The target is a DUF4183 domain-containing protein from Paenibacillus.

Target sequence: MAISLVFPYSQAPGVGQGYYVAQDPLGTRGVVTVASTAGPVHLVITRYNAPTFEFTVPAGTTFSVSIGNVQTIGLLALGAPITGVLYYLIEA

Starting nanobody, numbered sequentially along the chain: QVQLVESGGGLVQAGGSLRLSCAASGRTSDIIAVGWFRQAQGKEREFVATILWSSGSAYYTNSVKGRFTISRDDATNTVYLQMNSLKPEDTAIYYCAARTPEAFRNPGVEYRFNYWGQGTQVTVSS

Predicted starting complex, target first:
């Protein structure tokens, strides 16, 4: 069964925001997508028993990653404000 | 579990330079980013610069671009803010701050940085 979560975001410069915390004690698996409207956004995905995934999504672009053991998903604004939508399609 | 200590503040004339230091200790391997913020008297604290721990990429607020440089010394876990061409409007208390993954565990709550130093005063005279 797949579940799709959608989080519109708007963050001031330097602001970090958490959007998802897994309720499964082993984490979840799926596809995380960041669709940036404005501002480069630093995506941070913490994971159970695996290294933290980080990627800076260029302003105005869309980035997707298939990833497992997801514990948390958060976004960090850097030098500029950010706006866009965070999607998480959960498979397990 | 992360401690931050700022140093290097002081009085400087307009056009001058100053270098701030932020020594990080504790669980520094968890740091995602370190930033500098400043607060002038009677004003809200504002973002100045940040550096990503993993890549070393640096980002700045517009008013300091070209004048300030943030950098990191991996060997000593120290972050620097080199401030050149200082102006009286740069006068403020400068705070070093760090972000770790703990900041993302409460969804829906805005997190800026979850560890902060005590601040160091920078005064730029005319």
């Amino acid at each position: 069964m797949a579940i799709s979560l959608v989080f519109p975001y708007s963050q001031a410069p330097g602001v970090g925001q958490g959007y998802y915390v897994a309720q499964d004690p082993l984490g979840t698996r799926g596809v995380v997508t960041v669709a940036s409207t404005a501002g480069p956004v630093h995506l941070v995905i913490t994971r159970y028993n695996a290294p933290t995934f980080e990627f800076t999504v260029p302003a105005g672009t869309t980035f997707s990653v298939s990833i497992g053991n997801v514990q948390t998903i958060g976004l960090l604004a850097l030098g500029a404000p950010i706006t866009g939508v965070l999607y998480y399609l959960i498979e397990a | 579990q992360v401690q931050l200590v700022e140093s290097g503040g002081g009085l400087v004339q307009a056009g001058g330079s100053l270098r701030l230091s932020c020594a990080a200790s504790g669980r520094t391997s968890d740091i995602i980013a370190v930033g500098w913020f400043r607060q002038a008297q009677g004003k809200e604290r504002e973002f100045v610069a940040t550096i990503l721990w993993s890549s070393g990429s640096a980002y700045y607020t517009n008013s300091v671009k070209g004048r300030f440089t943030i950098s990191r010394d991996d060997a000593t876990n120290t972050v620097y803010l080199q401030m050149n061409s200082l102006k009286p409007e740069d006068t403020a208390i400068y705070y070093c701050a760090a972000r770790t993954p703990e900041a993302f565990r409460n969804p829906g709550v805005e997190y800026r940085f979850n560890y902060w130093g005590q601040g160091t005063q920078v005064t730029v005279s005319s």

All structures and binding outcomes here were predicted by computer, and none was measured in an assay.

For the first variant, Tyr59Ile + Phe113Leu, the prediction was that binding went down. In the starting design, Tyr59 in CDR2 rested against the target's Leu78, while Phe113 in CDR3 grazed its Gly14. The variant could not be placed reliably on the target. Both changes removed an aromatic ring, perhaps leaving too little surface to cover these loop and strand residues.

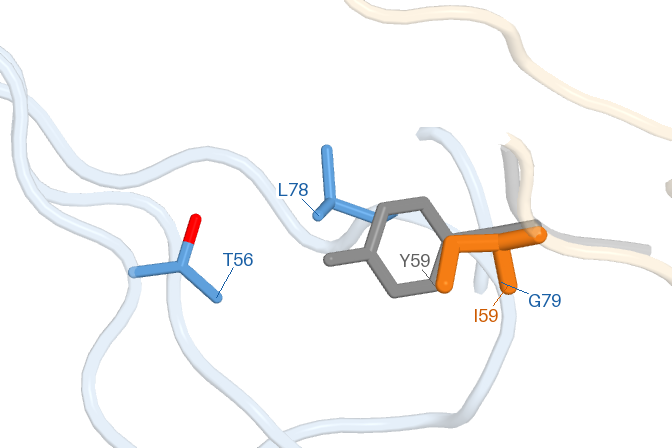
Tyr59Ile near target Thr56, Leu78 and Gly79, with the old side chain gray, the new one orange and target residues blue. Only one of the repeated predictions is pictured each time, with dashes for its possible hydrogen bonds; a bond that most other predictions lack is treated as absent in the text.

Adding Ser54Tyr + Pro107Asp to the starting design was predicted to make binding much weaker. Ser54 in CDR2 had brushed target Glu54, and Pro107 in CDR3 had lain against target Tyr19, Tyr20 and Val21. No dependable pose emerged. Aspartate probably suited that largely hydrophobic patch poorly, though the bulky tyrosine may also have contributed.

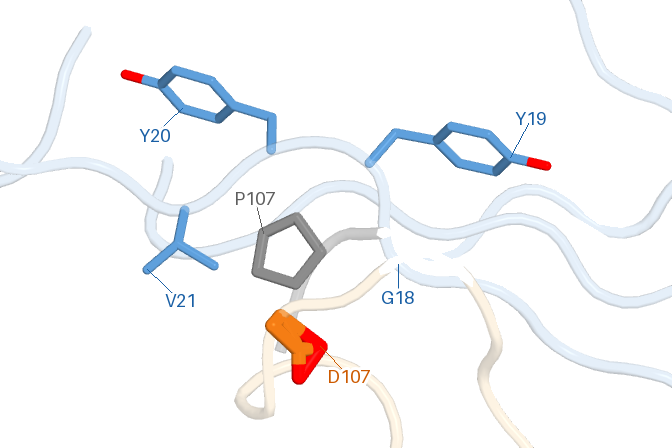
Pro107Asp laid onto the earlier pose, beside target Gly18, Tyr19, Tyr20 and Val21.

The Ile32Tyr + Leu52Thr changes sharply reduced predicted affinity. Ile32 in CDR1 had met target Val44, and Leu52 in CDR2 had met target His42 and Leu78. The variant's position was uncertain, but a larger ring and a shorter, polar side chain could each have spoiled a close hydrophobic fit.

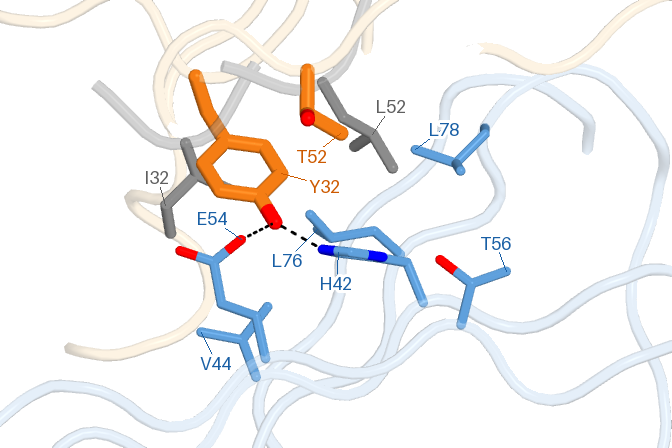
Ile32Tyr + Leu52Thr near target His42, Val44 and Leu78.

Computed affinity following Tyr59Ile + Pro107Ser turned out far lower than at the start, again without a trustworthy pose. Serine is uncharged, but it lacks the ring with which proline stiffened CDR3 and covered target Tyr19 to Val21. That loss may have compounded the loss of the binder's tyrosine beside target Leu78.

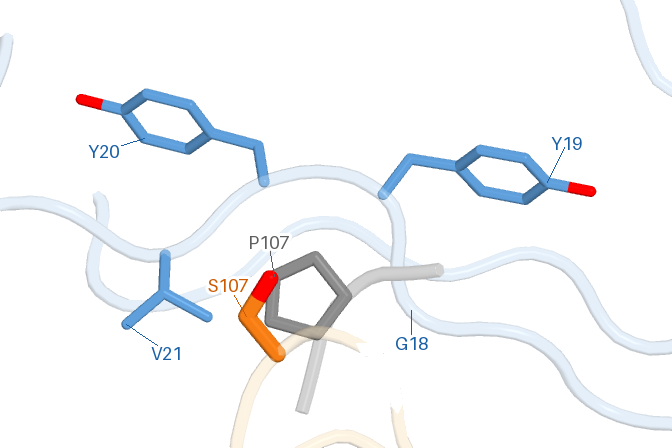
Pro107Ser beside target Gly18, Tyr19, Tyr20 and Val21.

Against the starting design, Pro101Lys + Tyr111Ser, both in CDR3, was modelled as the stronger binder. Pro101 had only skimmed target Thr46, whereas the longer lysine lay against target Thr46 and Thr52 and hydrogen-bonded to the latter. Ser111 kept the tyrosine's backbone hydrogen bond to target Gly16, which needed no ring. The binder's Arg99 also traded target Leu76 for Gly16. Lysine's reach was a plausible source of the gain, though it was not tested alone. This variant became the current lead.

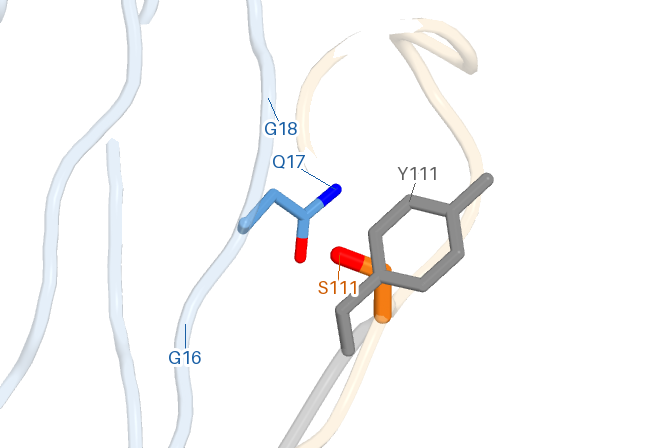
Tyr111Ser beside target Gly16, Gln17 and Gly18.

Relative to the current lead, Arg99His + Arg112Asp in CDR3 probably bound better, according to the prediction. Arg99 had touched target Gly16 and hydrogen-bonded to its backbone. Histidine gave up that bond but contacted both Gly16 and target Leu76. Arg112 had grazed target Gly16, and aspartate lightly touched Gly14 and Val15 as well. Compact side chains may have fitted this uncharged surface better than long, positive ones. Both changes were carried forward.

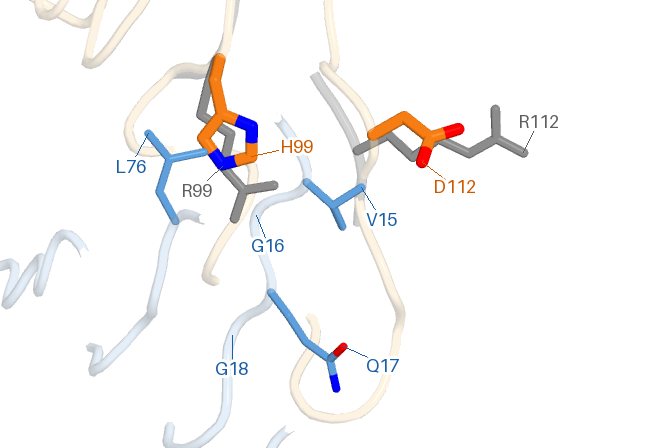
Arg99His + Arg112Asp near target Val15, Gly16 and Leu76.

For Phe113Tyr + Asn114Asp, the forecast was that binding fell steeply from the current lead. In CDR3, Phe113 had sat against target Gly14, while Asn114 had no persistent contact. The variant found no reliable pose. An added hydroxyl in a nonpolar spot, or another negative charge near the binder's Asp112, might have been responsible.

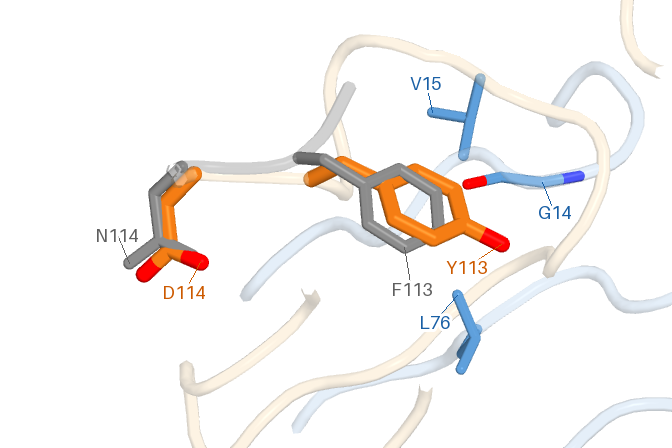
Phe113Tyr + Asn114Asp laid onto the earlier pose, near target Gly14, Val15 and Leu76.

Adding Phe104His + Pro107Asp to the current lead was expected to weaken binding. Phe104 in CDR3 had spanned target Gly16 to Gly18, Val44 and Gly74, and histidine retained only Val44 and Gly74. Asp107 left proline's partners, target Tyr19 and Val21, and merely brushed Gly18. The more polar pair apparently covered the hydrophobic surface less well.

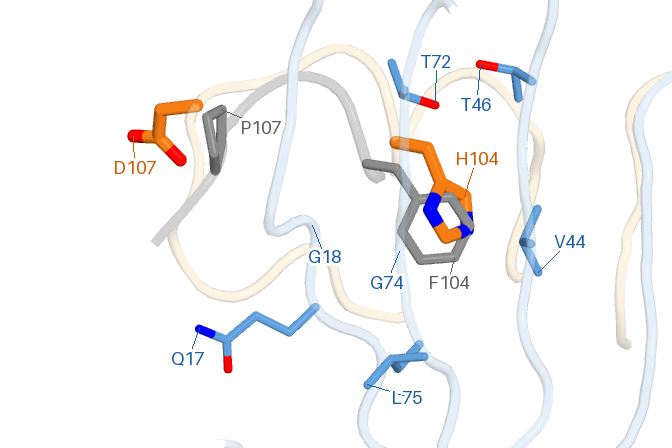
Phe104His + Pro107Asp near target Gly18, Val44 and Gly74.

The Arg105Leu + Asp112Glu changes in CDR3 greatly reduced modelled affinity compared with the current lead, and left the pose unresolved. Arg105 had only skirted target Val21, Gln71 and Thr72, and Asp112 had only skirted target Gly14 to Gly16. Such light contacts did not explain so large a drop.

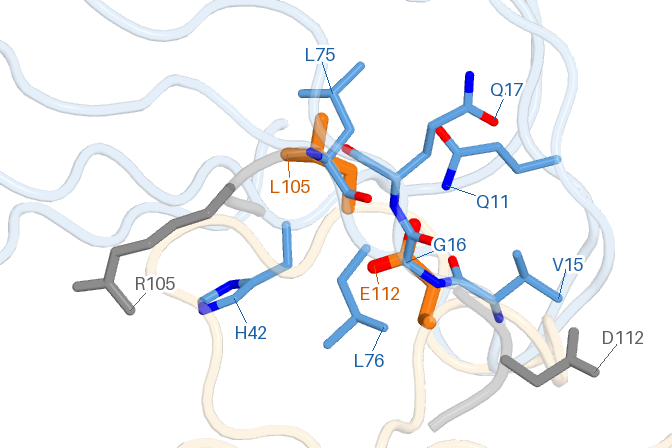
Arg105Leu + Asp112Glu laid onto the earlier pose, near target Val15, Gly16 and Gln17.

Predicted affinity following Lys101Pro + Val109Pro came out lower than the current lead's. The restored Pro101 touched target Thr46 but lost lysine's contact and hydrogen bond with Thr52. Also in CDR3, Pro109 gave up valine's faint contact with target Gln17 and Gly18. The binder's Phe113 gained target Leu76, yet the result supported the idea that reaching Thr52 mattered.

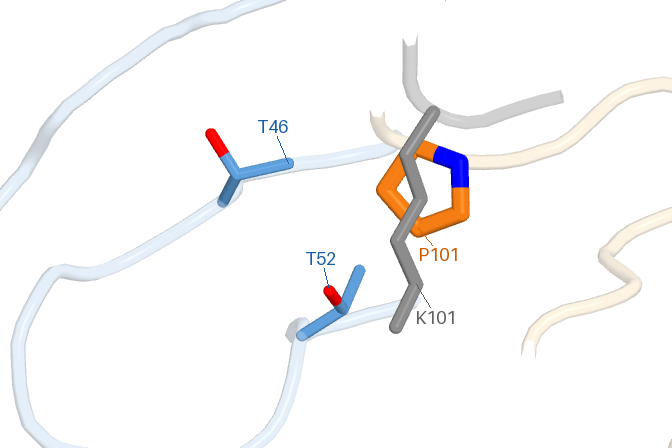
Lys101Pro beside target Thr46 and Thr52.

Set against the current lead, Phe104Leu + Gly108Val was computed to bind far more weakly. Of phenylalanine's target partners, leucine kept only Val44. Gly108 in CDR3 had formed a backbone hydrogen bond with target Gly18, whereas valine made no lasting contact. Glycine permits close approaches and backbone angles that valine resists, so the loop may have lost its fit to the strand.

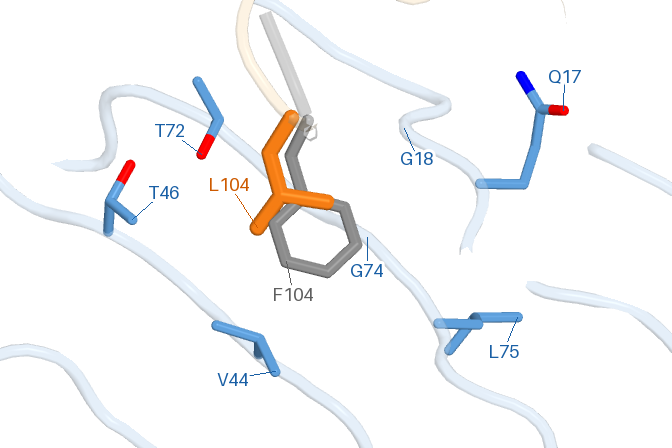
Phe104Leu near target Gln17, Gly18, Val44 and Gly74.

Compared with the current lead, Lys101His + Gly108Asn was predicted to bind much worse. Histidine still lay against target Thr46 and Thr52, but without lysine's hydrogen bond. Asn108, like valine, lost the backbone bond to target Gly18, suggesting that even a polar side chain was hard to accommodate there.

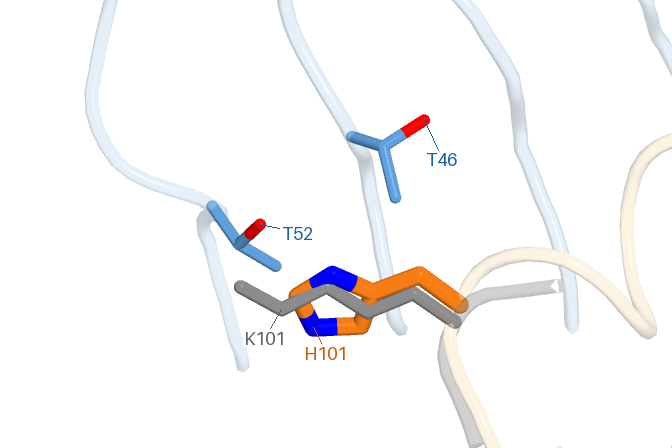
Lys101His beside target Thr46 and Thr52.

The computed verdict on Tyr59Phe + Gly108Ile was that binding dropped far below the current lead's. The binder adopted a different pose, with residue 59 moving from target Leu78 to Thr52 and Glu54. Residue 108 exchanged its bond to target Gly18 for contacts with Val44 and Gly74 to Leu76. The binder's His99, Pro107 and Phe113 lost target Gly16, Tyr19 and Gly14, respectively. The new contacts evidently did not make up for the original arrangement.

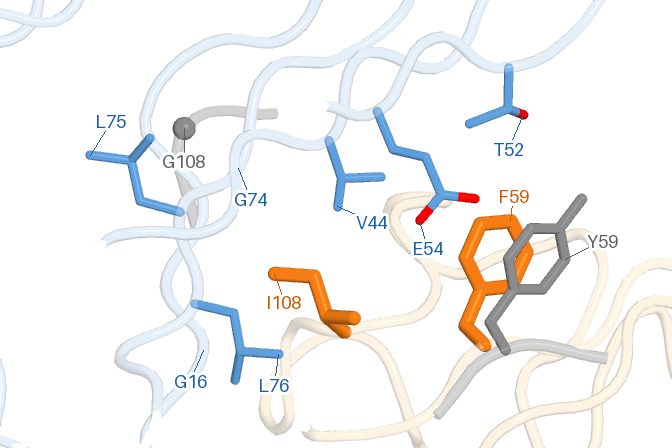
Tyr59Phe + Gly108Ile with the old binder laid onto the new pose, near target Val44, Thr52, Glu54 and Leu76.

Putting Tyr59Asn + Val109Thr into the current lead made modelled binding weaker. Asparagine still met target Leu78, and threonine brushed target Gln17 and Gly18 as valine had. The binder's His99 gained a hydrogen bond to the target's Gly16 backbone, but framework Phe47 lost target Pro13 and Gly14. The small, polar asparagine may have supported this hydrophobic cluster less well than tyrosine.

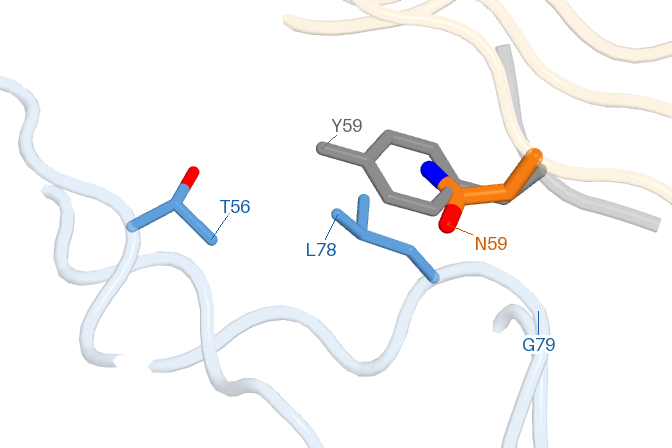
Tyr59Asn near target Thr56, Leu78 and Gly79.

The Phe104Leu + Val109Pro changes enhanced predicted affinity over the current lead. Leucine released target Gly16 to Gly18, kept Val44 and Gly74, and added Thr72. Pro109 made no sustained contact, but the binder's Arg105 settled against target Thr72, and its Ser111 met target Gln17 and hydrogen-bonded to the Gly18 backbone. Proline may have shaped the loop while the smaller leucine let it settle. Each change had appeared earlier in a poorer variant, so either their previous partners were to blame or they worked best together. Both were carried forward.

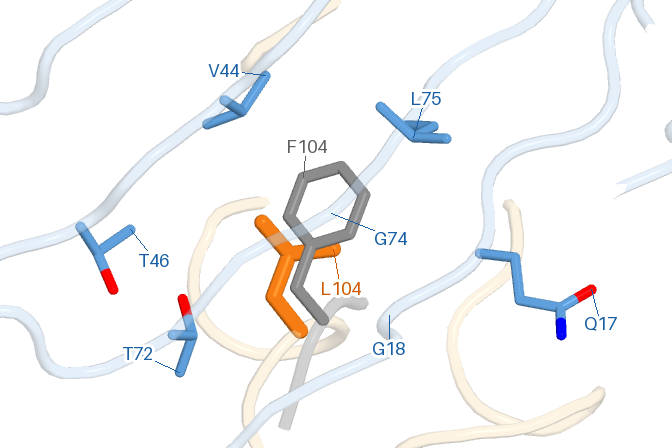
Phe104Leu near target Val44, Thr72 and Gly74.

Expected affinity following Thr50Lys + Leu104Ile was far lower than the current lead's. Thr50 in CDR2 had rested on target Leu78, and Leu104 on target Val44, Thr72 and Gly74. No credible pose was found. Lysine could have forced a charge into the hydrophobic cluster, while isoleucine, which branches nearer the backbone, may have fitted differently from leucine.

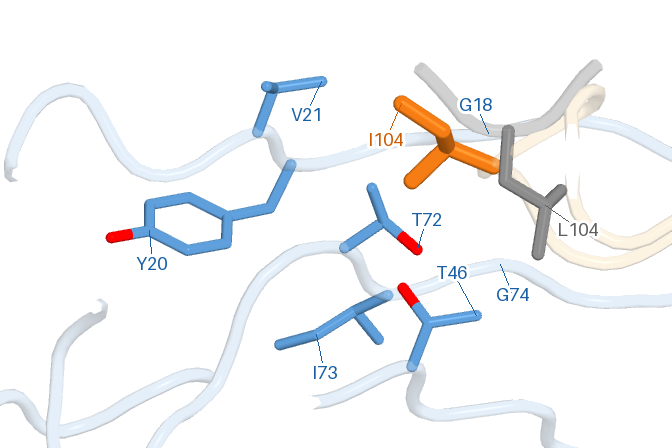
Leu104Ile laid onto the earlier pose, near target Thr46, Thr72 and Gly74.

The best design overall therefore carried Arg99His + Pro101Lys + Phe104Leu + Val109Pro + Tyr111Ser + Arg112Asp, all in CDR3. It was predicted to bind far better than the starting design, with a confidently modelled interface.

Final sequence: QVQLVESGGGLVQAGGSLRLSCAASGRTSDIIAVGWFRQAQGKEREFVATILWSSGSAYYTNSVKGRFTISRDDATNTVYLQMNSLKPEDTAIYYCAAHTKEALRNPGPESDFNYWGQGTQVTVSS

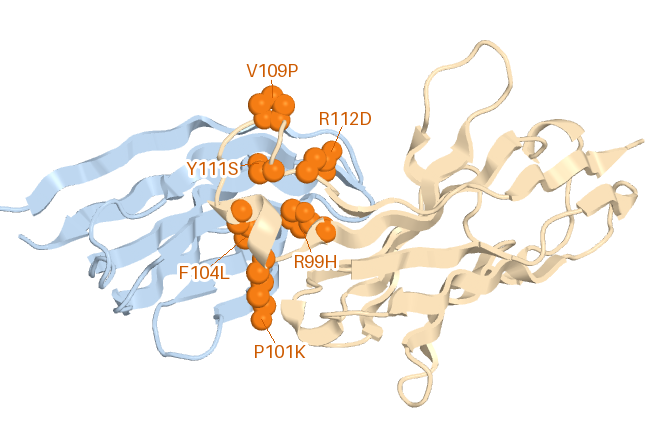
The final complex, with the target pale blue, the binder pale orange and side chains that differ from the start as orange spheres.

The predictions favored a binder that covered the target's hydrophobic patches. Framework Phe47 and CDR2 Thr50, Leu52 and Tyr59 gathered around target Leu78. The aliphatic Ile32 and Leu104 met target Val44, the rings of His99 and Phe113 met target Leu76, and Pro107 met target Val21.

They also favored a CDR3 that followed the target's strand from Gly14 to Gly18, with glycine at 108, proline at 109 alongside Leu104, and the small, polar Ser111 and Asp112 hydrogen-bonding to the target's backbone. At 101, they preferred a long hydrogen-bond donor, lysine, reaching target Thr52.

Because changes always came in pairs, individual effects remained inferences. Still, the predictions argued against adding a side chain at binder position 108, making 107 polar, replacing the tyrosine at 59, or bringing charge into the cluster around target Leu78.